# Substitutions in a nanobody designed against a DUF1330 domain-containing protein

The target is a DUF1330 domain-containing protein from Actinomycetes: MLPFRPAGVHTADYSNSVPNWHPCPVAAWVISEVEVLDDERAARYRELAQDSIARYGGRYLARSAVPAALEGRWPDERRLVIVEFPSMQRAREWYASPEYSAALAVRQEALARRLLLVESLE

The starting binder is a 124-residue nanobody: QVKLEESGGGLVQAGGSLRLSCAASERTPNLNNMAWFRQAPGAEREFVAVIGLYGDNTYYADSVKGRFTISRDNAKVTVYLQMNNLKREDTAVYFCAVLQIGFDPDGVEARFYWGQGTQVTVSS

This is the structural model for those sequences.
Amino acid sequence: MLPFRPAGVHTADYSNSVPNWHPCPVAAWVISEVEVLDDERAARYRELAQDSIARYGGRYLARSAVPAALEGRWPDERRLVIVEFPSMQRAREWYASPEYSAALAVRQEALARRLLLVESLE
Amino acid sequence: QVKLEESGGGLVQAGGSLRLSCAASERTPNLNNMAWFRQAPGAEREFVAVIGLYGDNTYYADSVKGRFTISRDNAKVTVYLQMNNLKREDTAVYFCAVLQIGFDPDGVEARFYWGQGTQVTVSS
């Protein structure tokens, strides 16, 4: 039995005694805590952002969600967005992409946010 | 800090063409995507076109697809916008923009640096 899969490995297979087994990239999550500043501009941002996310293999896990604060405080005006990308590399490529640049240009006037990138376990 | 200087604007008849240029004062490791935006009187600034660092990845606003072409010359640190079949609704101040982005979270925040703009006026 194979013991485990290392994250993020795309190098050559050095196996001598096991089947050809390639590590799969571990997914990455982009987590955004969003306050909408202007509804019309935010709608424009979301269209551009959605198109860019799709082009880079991203999918929404939460979109403009209102978290239930079981403990601690969550500001009433803030929403949560979670996007899953196939890998950390793909998420970074998306963030730096020309397609996402169009959305970023609108973002500052459309919404305030904290934006985080984190590698998932699997 | 990056300085951007646009040129090539002017008055042109509908159906005509113009080519805009924007030169950046220097290259930095975080200088990546170069773009054009425009702002008509009384309107918000809107996206026109963007080109990636190596010139092979471009993205256009729907209103200009097929009429405008963005290109860049990395040796001159310059981005161009070829505008063909111009229409009255293309009348605006055109702004060059450059995205500065870092791949290191402890590095530079993403931001656009903006030029001063060049006027394009399309007459009937």
């Amino acid at each position: 039995m194979l013991p485990f899969r290392p994250a993020g490995v795309h190098t050559a297979d050095y196996s001598n005694s096991v089947p050809n087994w390639h590590p799969c990239p571990v997914a990455a999550w982009v987590i955004s805590e969003v306050e909408v500043l202007d509804d019309e501009r935010a709608a424009r941002y979301r269209e551009l952002a959605q198109d860019s996310i799709a082009r880079y293999g991203g999918r929404y896990l939460a979109r403009s969600a209102v978290p239930a604060a079981l403990e601690g405080r969550w500001p009433d005006e803030r929403r949560l967005v979670i996007v899953e990308f196939p890998s950390m590399q793909r998420a970074r490529e998306w963030y730096a992409s020309p397609e996402y640049s169009a959305a970023l240009a609108v973002r500052q006037e459309a919404l305030a946010r904290r934006l985080l990138l984190v590698e998932s376990l699997e | 800090q990056v300085k951007l200087e646009e040129s090539g604007g002017g008055l042109v008849q509908a159906g005509g063409s113009l080519r805009l240029s924007c030169a950046a004062s220097e290259r930095t490791p975080n200088l990546n995507n170069m773009a054009w935006f425009r702002q008509a009187p009384g309107a918000e600034r809107e996206f026109v076109a963007v080109i990636g660092l190596y010139g092979d990845n471009t993205y256009y606003a729907d209103s200009v697809k097929g009429r405008f072409t963005i290109s860049r010359d990395n040796a001159k640190v310059t981005v161009y916008l070829q505008m063909n079949n111009l229409k009255r609704e293309d009348t605006a101040v055109y702004f060059c923009a450059v995205l500065q982005i870092g791949f290191d979270p402890d590095g530079v925040e993403a931001r656009f640096y903006w030029g001063q703009g060049t006027q394009v006026t399309v007459s009937s």

The site is largely helical. One part comprises target Glu40, Arg41, Leu48, Asp51, Arg55 and Tyr56; the other spans Arg92 to Val106, with Ser97 in a loop. Numbering is sequential along each chain, without an antibody scheme. All structures and binding outcomes are computed predictions rather than measurements. Each variant is made from, and compared with, the incumbent, the best design so far.

## 1. Asn33 to Met, Val50 to Ile, Tyr59 to Ile

Binder Asn33 (CDR1) hydrogen-bonds to target Ser101 and the backbone of Ala96 and Ser97. In CDR2, Val50 rests on target Pro98, and Tyr59 on Leu48, Glu99 and Ala102.

With these substitutions, the complex is predicted to form far less readily. No reliable pose emerges. Methionine cannot reproduce the amide's hydrogen bonds, a plausible cause, although either isoleucine may contribute.

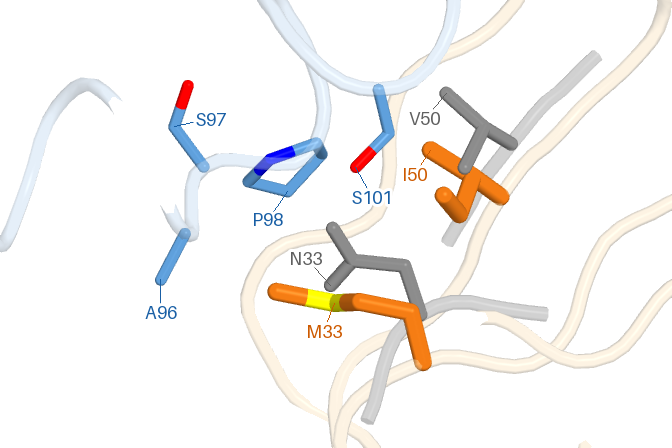
Binder Asn33 to Met and Val50 to Ile beside target Ala96, Ser97, Pro98 and Ser101, with old side chains gray, new ones orange and target residues blue. Throughout, dashed lines are the polar contacts of just the one model drawn; the text follows the consensus of the predictions, so the two can differ.

## 2. Asn33 to Tyr, Tyr59 to Lys, Phe103 to Leu

Binder Asn33 and Tyr59 start with the same contacts, while Phe103 (CDR3) only grazes target Arg92.

This variant is expected to engage the target far less strongly than the starting design, and its placement is uncertain. Tyrosine may be too bulky for the asparagine's niche, and lysine lacks the flat packing surface of Tyr59.

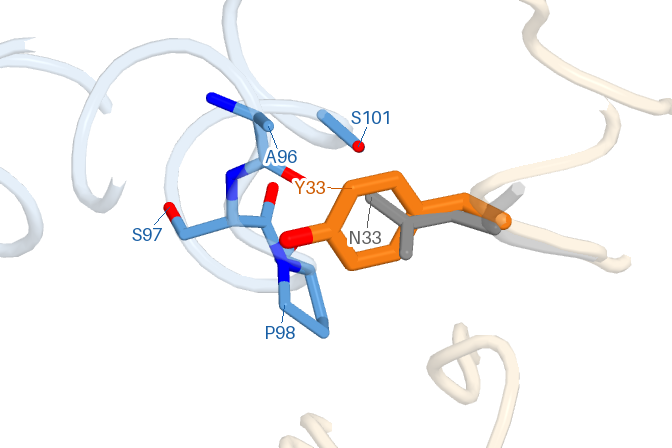
Binder Asn33 to Tyr, superposed on the earlier pose, with target Ala96, Ser97, Pro98 and Ser101.

## 3. Asn57 to Asp, Leu99 to Val, Val108 to Ala

Binder Asn57 (CDR2) hydrogen-bonds to target Tyr56 and Glu99 and touches Pro98. In CDR3, Leu99 lies against target Ser101, and Val108 has no persistent contact.

Predicted binding is stronger, and this variant becomes the incumbent. Asp57 keeps the Tyr56 and Pro98 contacts but now faces the like charge of Glu99. Val99 still meets Ser101, and Ala108 reaches target Tyr95. Binder Tyr59 gains a hydrogen bond to target Asp51 and packing against Arg55. The smaller CDR3 side chains may allow closer seating, but no substitution can be credited alone.

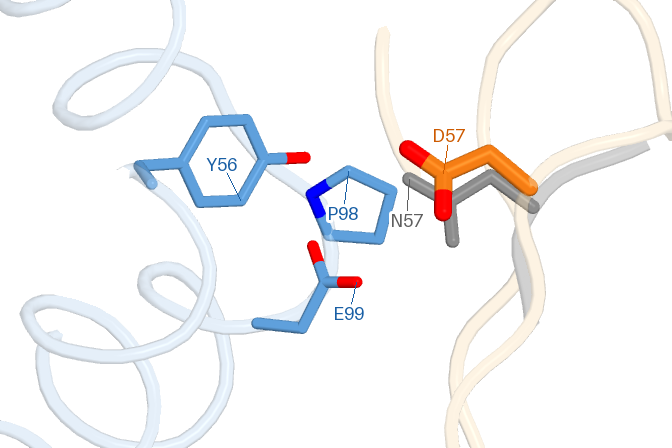
Binder Asn57 to Asp with target Tyr56, Pro98 and Glu99.

## 4. Asn33 to Ala, Gly52 to Asp, Ala110 to Leu

Binder Asn33 bonds to the target around Ser97. Gly52 (CDR2) brushes target Pro98, and Ala110 (CDR3) brushes Tyr95 and Leu104.

The modelled complex forms far less readily and has no dependable geometry. Alanine removes the side-chain hydrogen bonds at position 33, while the other substitutions add bulk where space may be limited.

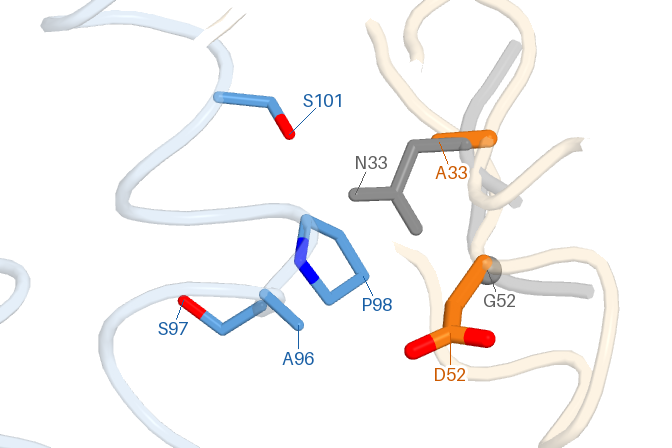
Binder Asn33 to Ala and Gly52 to Asp, superposed on the earlier pose, with target Ala96, Ser97, Pro98 and Ser101.

## 5. Asp57 to Glu, Ala108 to Val

Binder Asp57 hydrogen-bonds to target Tyr56 and lies on Pro98 near Glu99. Ala108 touches target Tyr95.

The variant is predicted to engage less strongly than the incumbent. Glu57 keeps Pro98 but loses the Tyr56 bond, and Val108 still touches Tyr95. Either larger side chain could impair the fit.

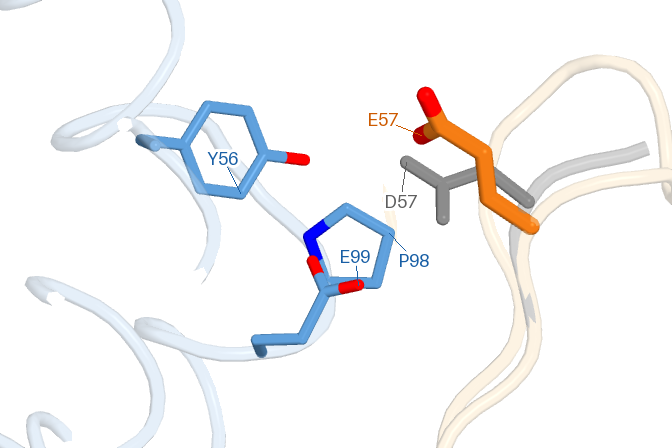
Binder Asp57 to Glu with target Tyr56, Pro98 and Glu99.

## 6. Tyr59 to Arg, Ile101 to Phe

Binder Tyr59 hydrogen-bonds to target Asp51 and lies against Arg55 and Glu99. Ile101 (CDR3) covers target Tyr95 and Ala96.

Computed binding is much weaker, with no trustworthy pose. Arginine could in principle pair with Asp51 or Glu99, but it also brings positive charge toward Arg55. Phenylalanine may overfill the isoleucine's space.

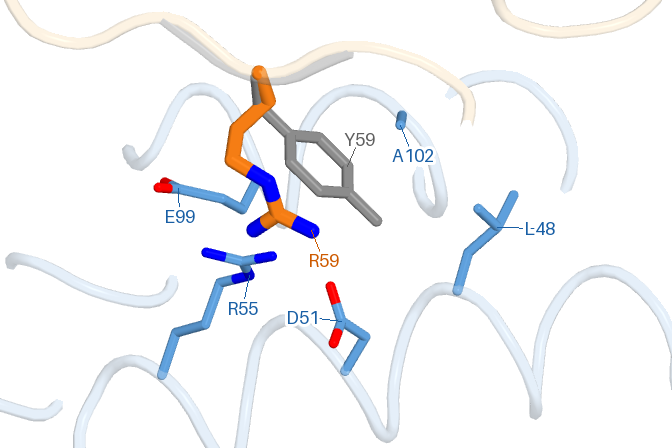
Binder Tyr59 to Arg, superposed on the earlier pose, with target Leu48, Asp51, Arg55, Glu99 and Ala102.

## 7. Ile51 to Val, Tyr59 to Ile, Phe103 to Leu

Binder Ile51 (CDR2) skims target Pro98, and Tyr59 bonds to Asp51. In the incumbent, Phe103 lies across target Arg92, Tyr95 and Ala96.

The complex is expected to form far less readily, and the binder cannot be placed reliably. Two contacting rings and a hydroxyl are removed, suggesting that hydrophobicity alone does not replace them.

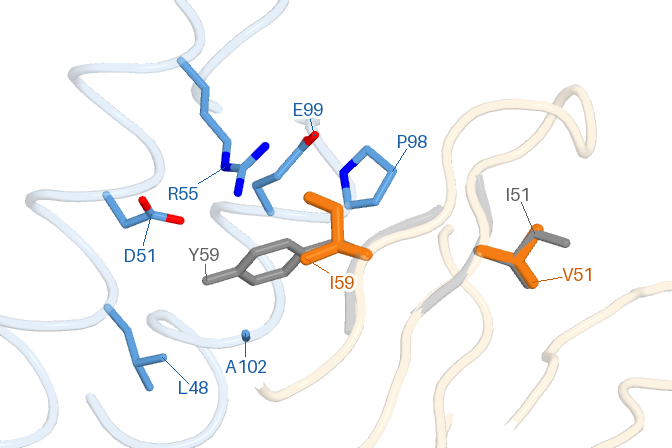
Binder Tyr59 to Ile and Ile51 to Val, superposed on the earlier pose, with target Leu48, Asp51, Arg55, Pro98, Glu99 and Ala102.

## 8. Asp106 to Arg, Phe112 to Ile

In CDR3, binder Asp106 has no lasting contact, whereas Phe112 rests on target Ser101, Leu104 and Ala105.

In the prediction, this variant engages more strongly, and it replaces the incumbent. Arg106 stays clear of the target, and Ile112 retains only Ala105. Binder Phe37 gains target Val106, Val99 gains Leu104, and Glu109 forms a salt bridge with Arg107. The smaller residue at 112 may let its neighbours approach, though Arg106 could act indirectly. Binder Asp57 loses its bond to target Tyr56, which therefore appears dispensable.

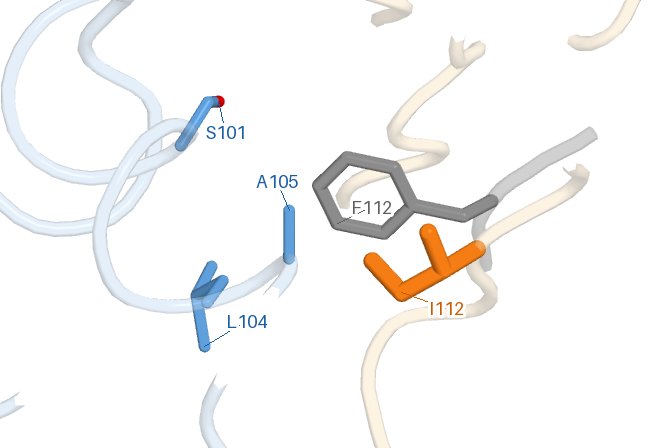
Binder Phe112 to Ile with target Ser101, Leu104 and Ala105.

## 9. Asn33 to Lys, Gly52 to Ala, Ile101 to Glu

Binder Asn33 keeps its hydrogen bonds and packs against target Pro98 and Ser101. Gly52 grazes Pro98, and Ile101 covers Tyr95 and Ala96.

Predicted binding is far weaker, leaving the pose unresolved. Lysine and glutamate put charges at closely packed positions, where shedding water is probably costly.

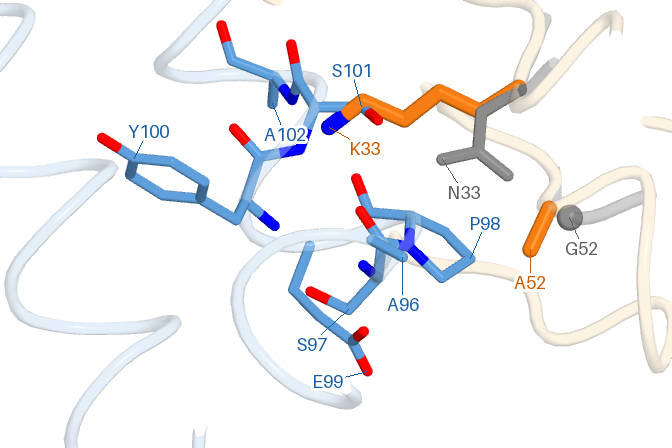
Binder Asn33 to Lys and Gly52 to Ala, superposed on the earlier pose, with target Ala96 through Ala102.

## 10. Pro105 to Gly, Glu109 to Thr

In CDR3, binder Pro105 makes no consistent contact, and Glu109 pairs with target Arg107.

The complex is predicted to form more readily, so both substitutions are carried forward. Neither new residue holds a target contact. The salt bridge disappears, as does binder Val99's packing on target Leu104. However, binder Ala108 regains target Tyr95, and framework Lys65 no longer lies near the like-charged target Arg55. Glycine may let the loop settle differently, but the contacts explain the gain only partly.

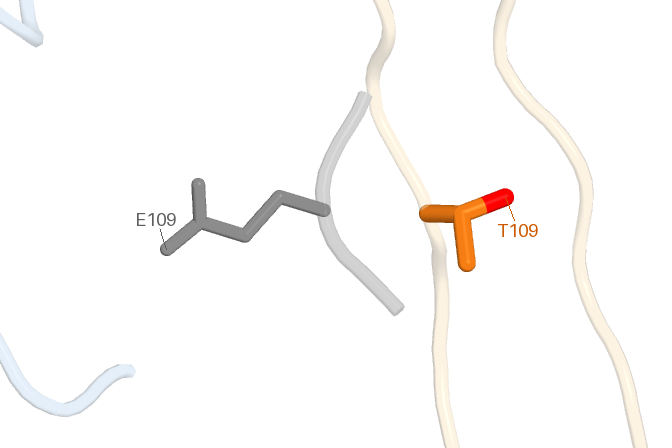
Binder Glu109 to Thr, with the earlier binder superposed on the new pose and no target residue close enough to draw.

## 11. Asn33 to His, Val50 to Ala, Phe103 to Tyr

Binder Asn33 bonds to target Ala96, Ser97 and Ser101. Val50 touches Pro98, and Phe103 covers Arg92, Tyr95 and Ala96.

The variant is computed to engage far less strongly, and no convincing pose results. Histidine can hydrogen-bond, but probably not with asparagine's geometry. Reduced packing at 50 or the added hydroxyl at 103 may also matter.

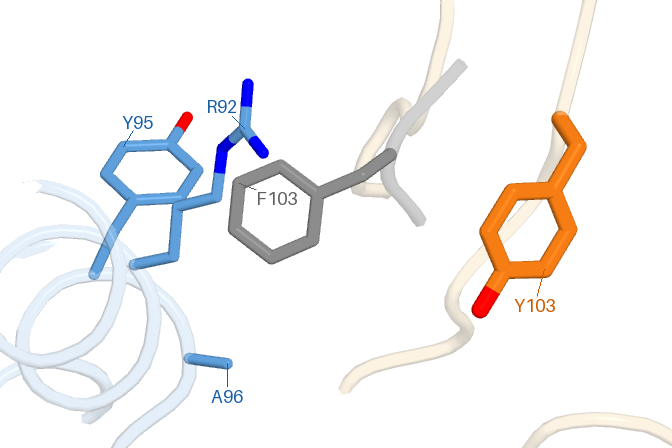
Binder Phe103 to Tyr, superposed on the earlier pose, with target Arg92, Tyr95 and Ala96.

## 12. Pro29 to Val, Tyr54 to Asn

Neither binder Pro29 (CDR1) nor Tyr54 (CDR2) touches the target consistently.

Modelled binding is weaker. The new residues also lack stable contacts, while binder Val99 and Ala110 pick up target Leu104, and Asp57 is no longer close to target Glu99. These changes do not explain the loss; altered loop shape is one possibility.

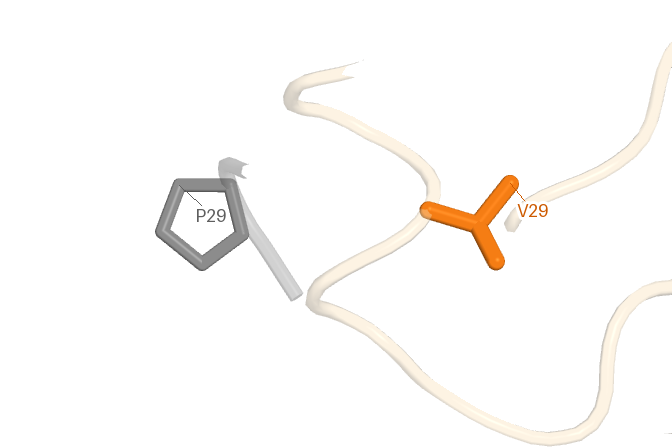
Binder Pro29 to Val, with the earlier binder superposed on the new pose and no target residue close enough to draw.

## 13. Tyr59 to Lys, Phe103 to Asp

Binder Tyr59 bonds to target Asp51 and leans on Glu99. Phe103 spans target Arg92, Tyr95 and Ala96.

The complex is expected to form much less readily, without a credible pose. Although each new charge has a potential partner nearby, ion pairing apparently cannot replace the rings' packing.

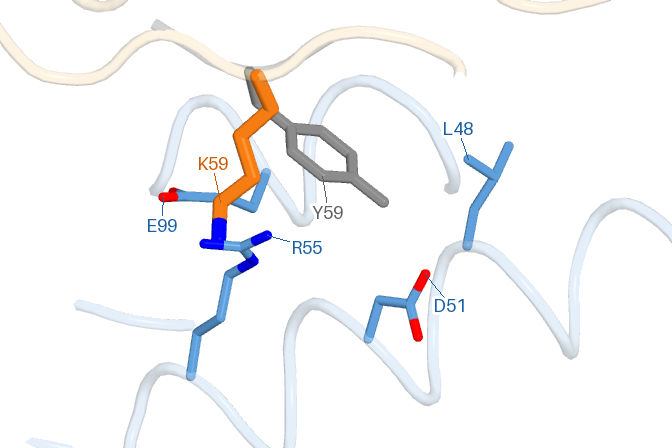
Binder Tyr59 to Lys, superposed on the earlier pose, with target Leu48, Asp51, Arg55 and Glu99.

## 14. Asp57 to Gly, Ala110 to Glu

Binder Asp57 lies on target Pro98 near Glu99, and Ala110 lightly touches Tyr95 and Leu104.

The variant is predicted to engage about as strongly as the incumbent, which is retained. Gly57 keeps only marginal contact with Pro98, while Glu110 hydrogen-bonds to Tyr95 and forms a salt bridge with target Arg107. Gains and losses may cancel, or both positions may be tolerant.

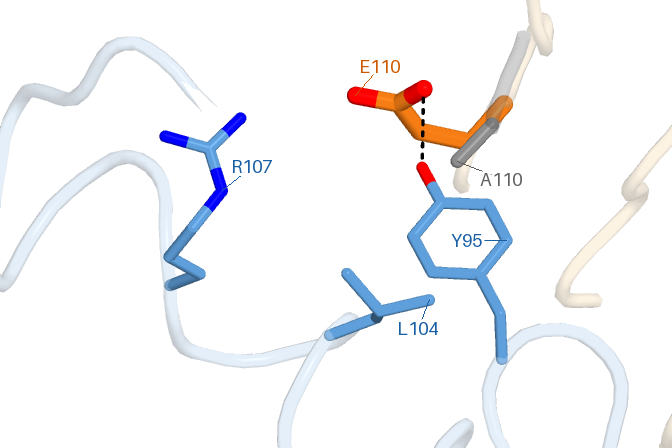
Binder Ala110 to Glu with target Tyr95, Leu104 and Arg107.

## 15. Tyr59 to Gly, Phe103 to Tyr

Binder Tyr59 contacts target Asp51 and Glu99, and Phe103 contacts Arg92, Tyr95 and Ala96.

Computed binding is far weaker. Gly59 has no stable contact, and Tyr103 merely grazes Arg92. Binder Asp57 gains a salt bridge with target Arg55, and Ala110 packs against Leu104, but these seem insufficient to offset the lost aromatic contacts.

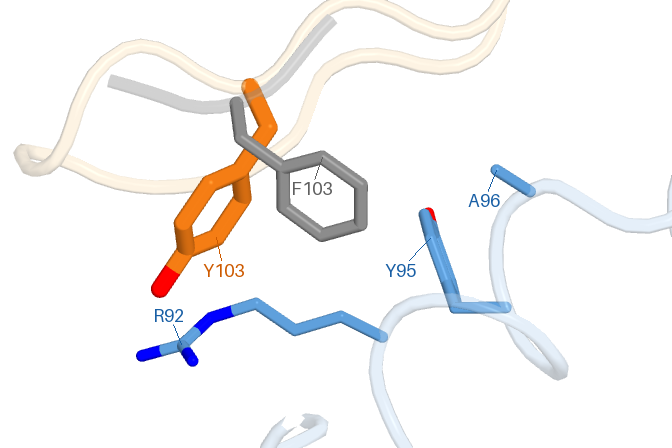
Binder Phe103 to Tyr with target Arg92, Tyr95 and Ala96.

## The resulting design

The best design is variant 10: QVKLEESGGGLVQAGGSLRLSCAASERTPNLNNMAWFRQAPGAEREFVAVIGLYGDDTYYADSVKGRFTISRDNAKVTVYLQMNNLKREDTAVYFCAVVQIGFDGRGATARIYWGQGTQVTVSS

It carries Asp57, Val99, Gly105, Arg106, Ala108, Thr109 and Ile112. Its interface is modelled with confidence, and its predicted binding is far stronger than that of the starting design.

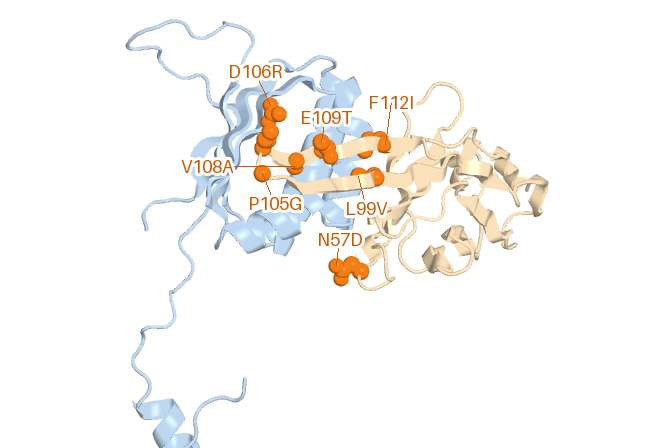
The final complex, with the target pale blue, the binder pale orange and side chains that differ from the start as orange spheres.

## What the predictions favor

The predictions favor a compact amide at binder position 33, bonding to target Ser101 and the Ala96 and Ser97 backbone, and tyrosine at 59, bonding to Asp51 and packing on Glu99. Every large loss involves one of these positions, though neither is changed alone. Nonpolar Ile101 and Phe103 cover target Tyr95 and Ala96, and Val50 meets Pro98.

The framework also contributes. Binder Phe37, Phe47 and Trp114 together cover target Leu48, Ala102, Ala105 and Val106, and Glu44 pairs with Arg41, although none of these is varied.

Predicted gains accompany smaller aliphatic residues at binder positions 99, 108 and 112, and the paired introduction of Gly105 and Thr109. The predictions argue against replacing Asn33, placing charges at 59, 101 or 103, or assuming that residues without contacts are free to change. Close packing appears to matter more here than additional salt bridges.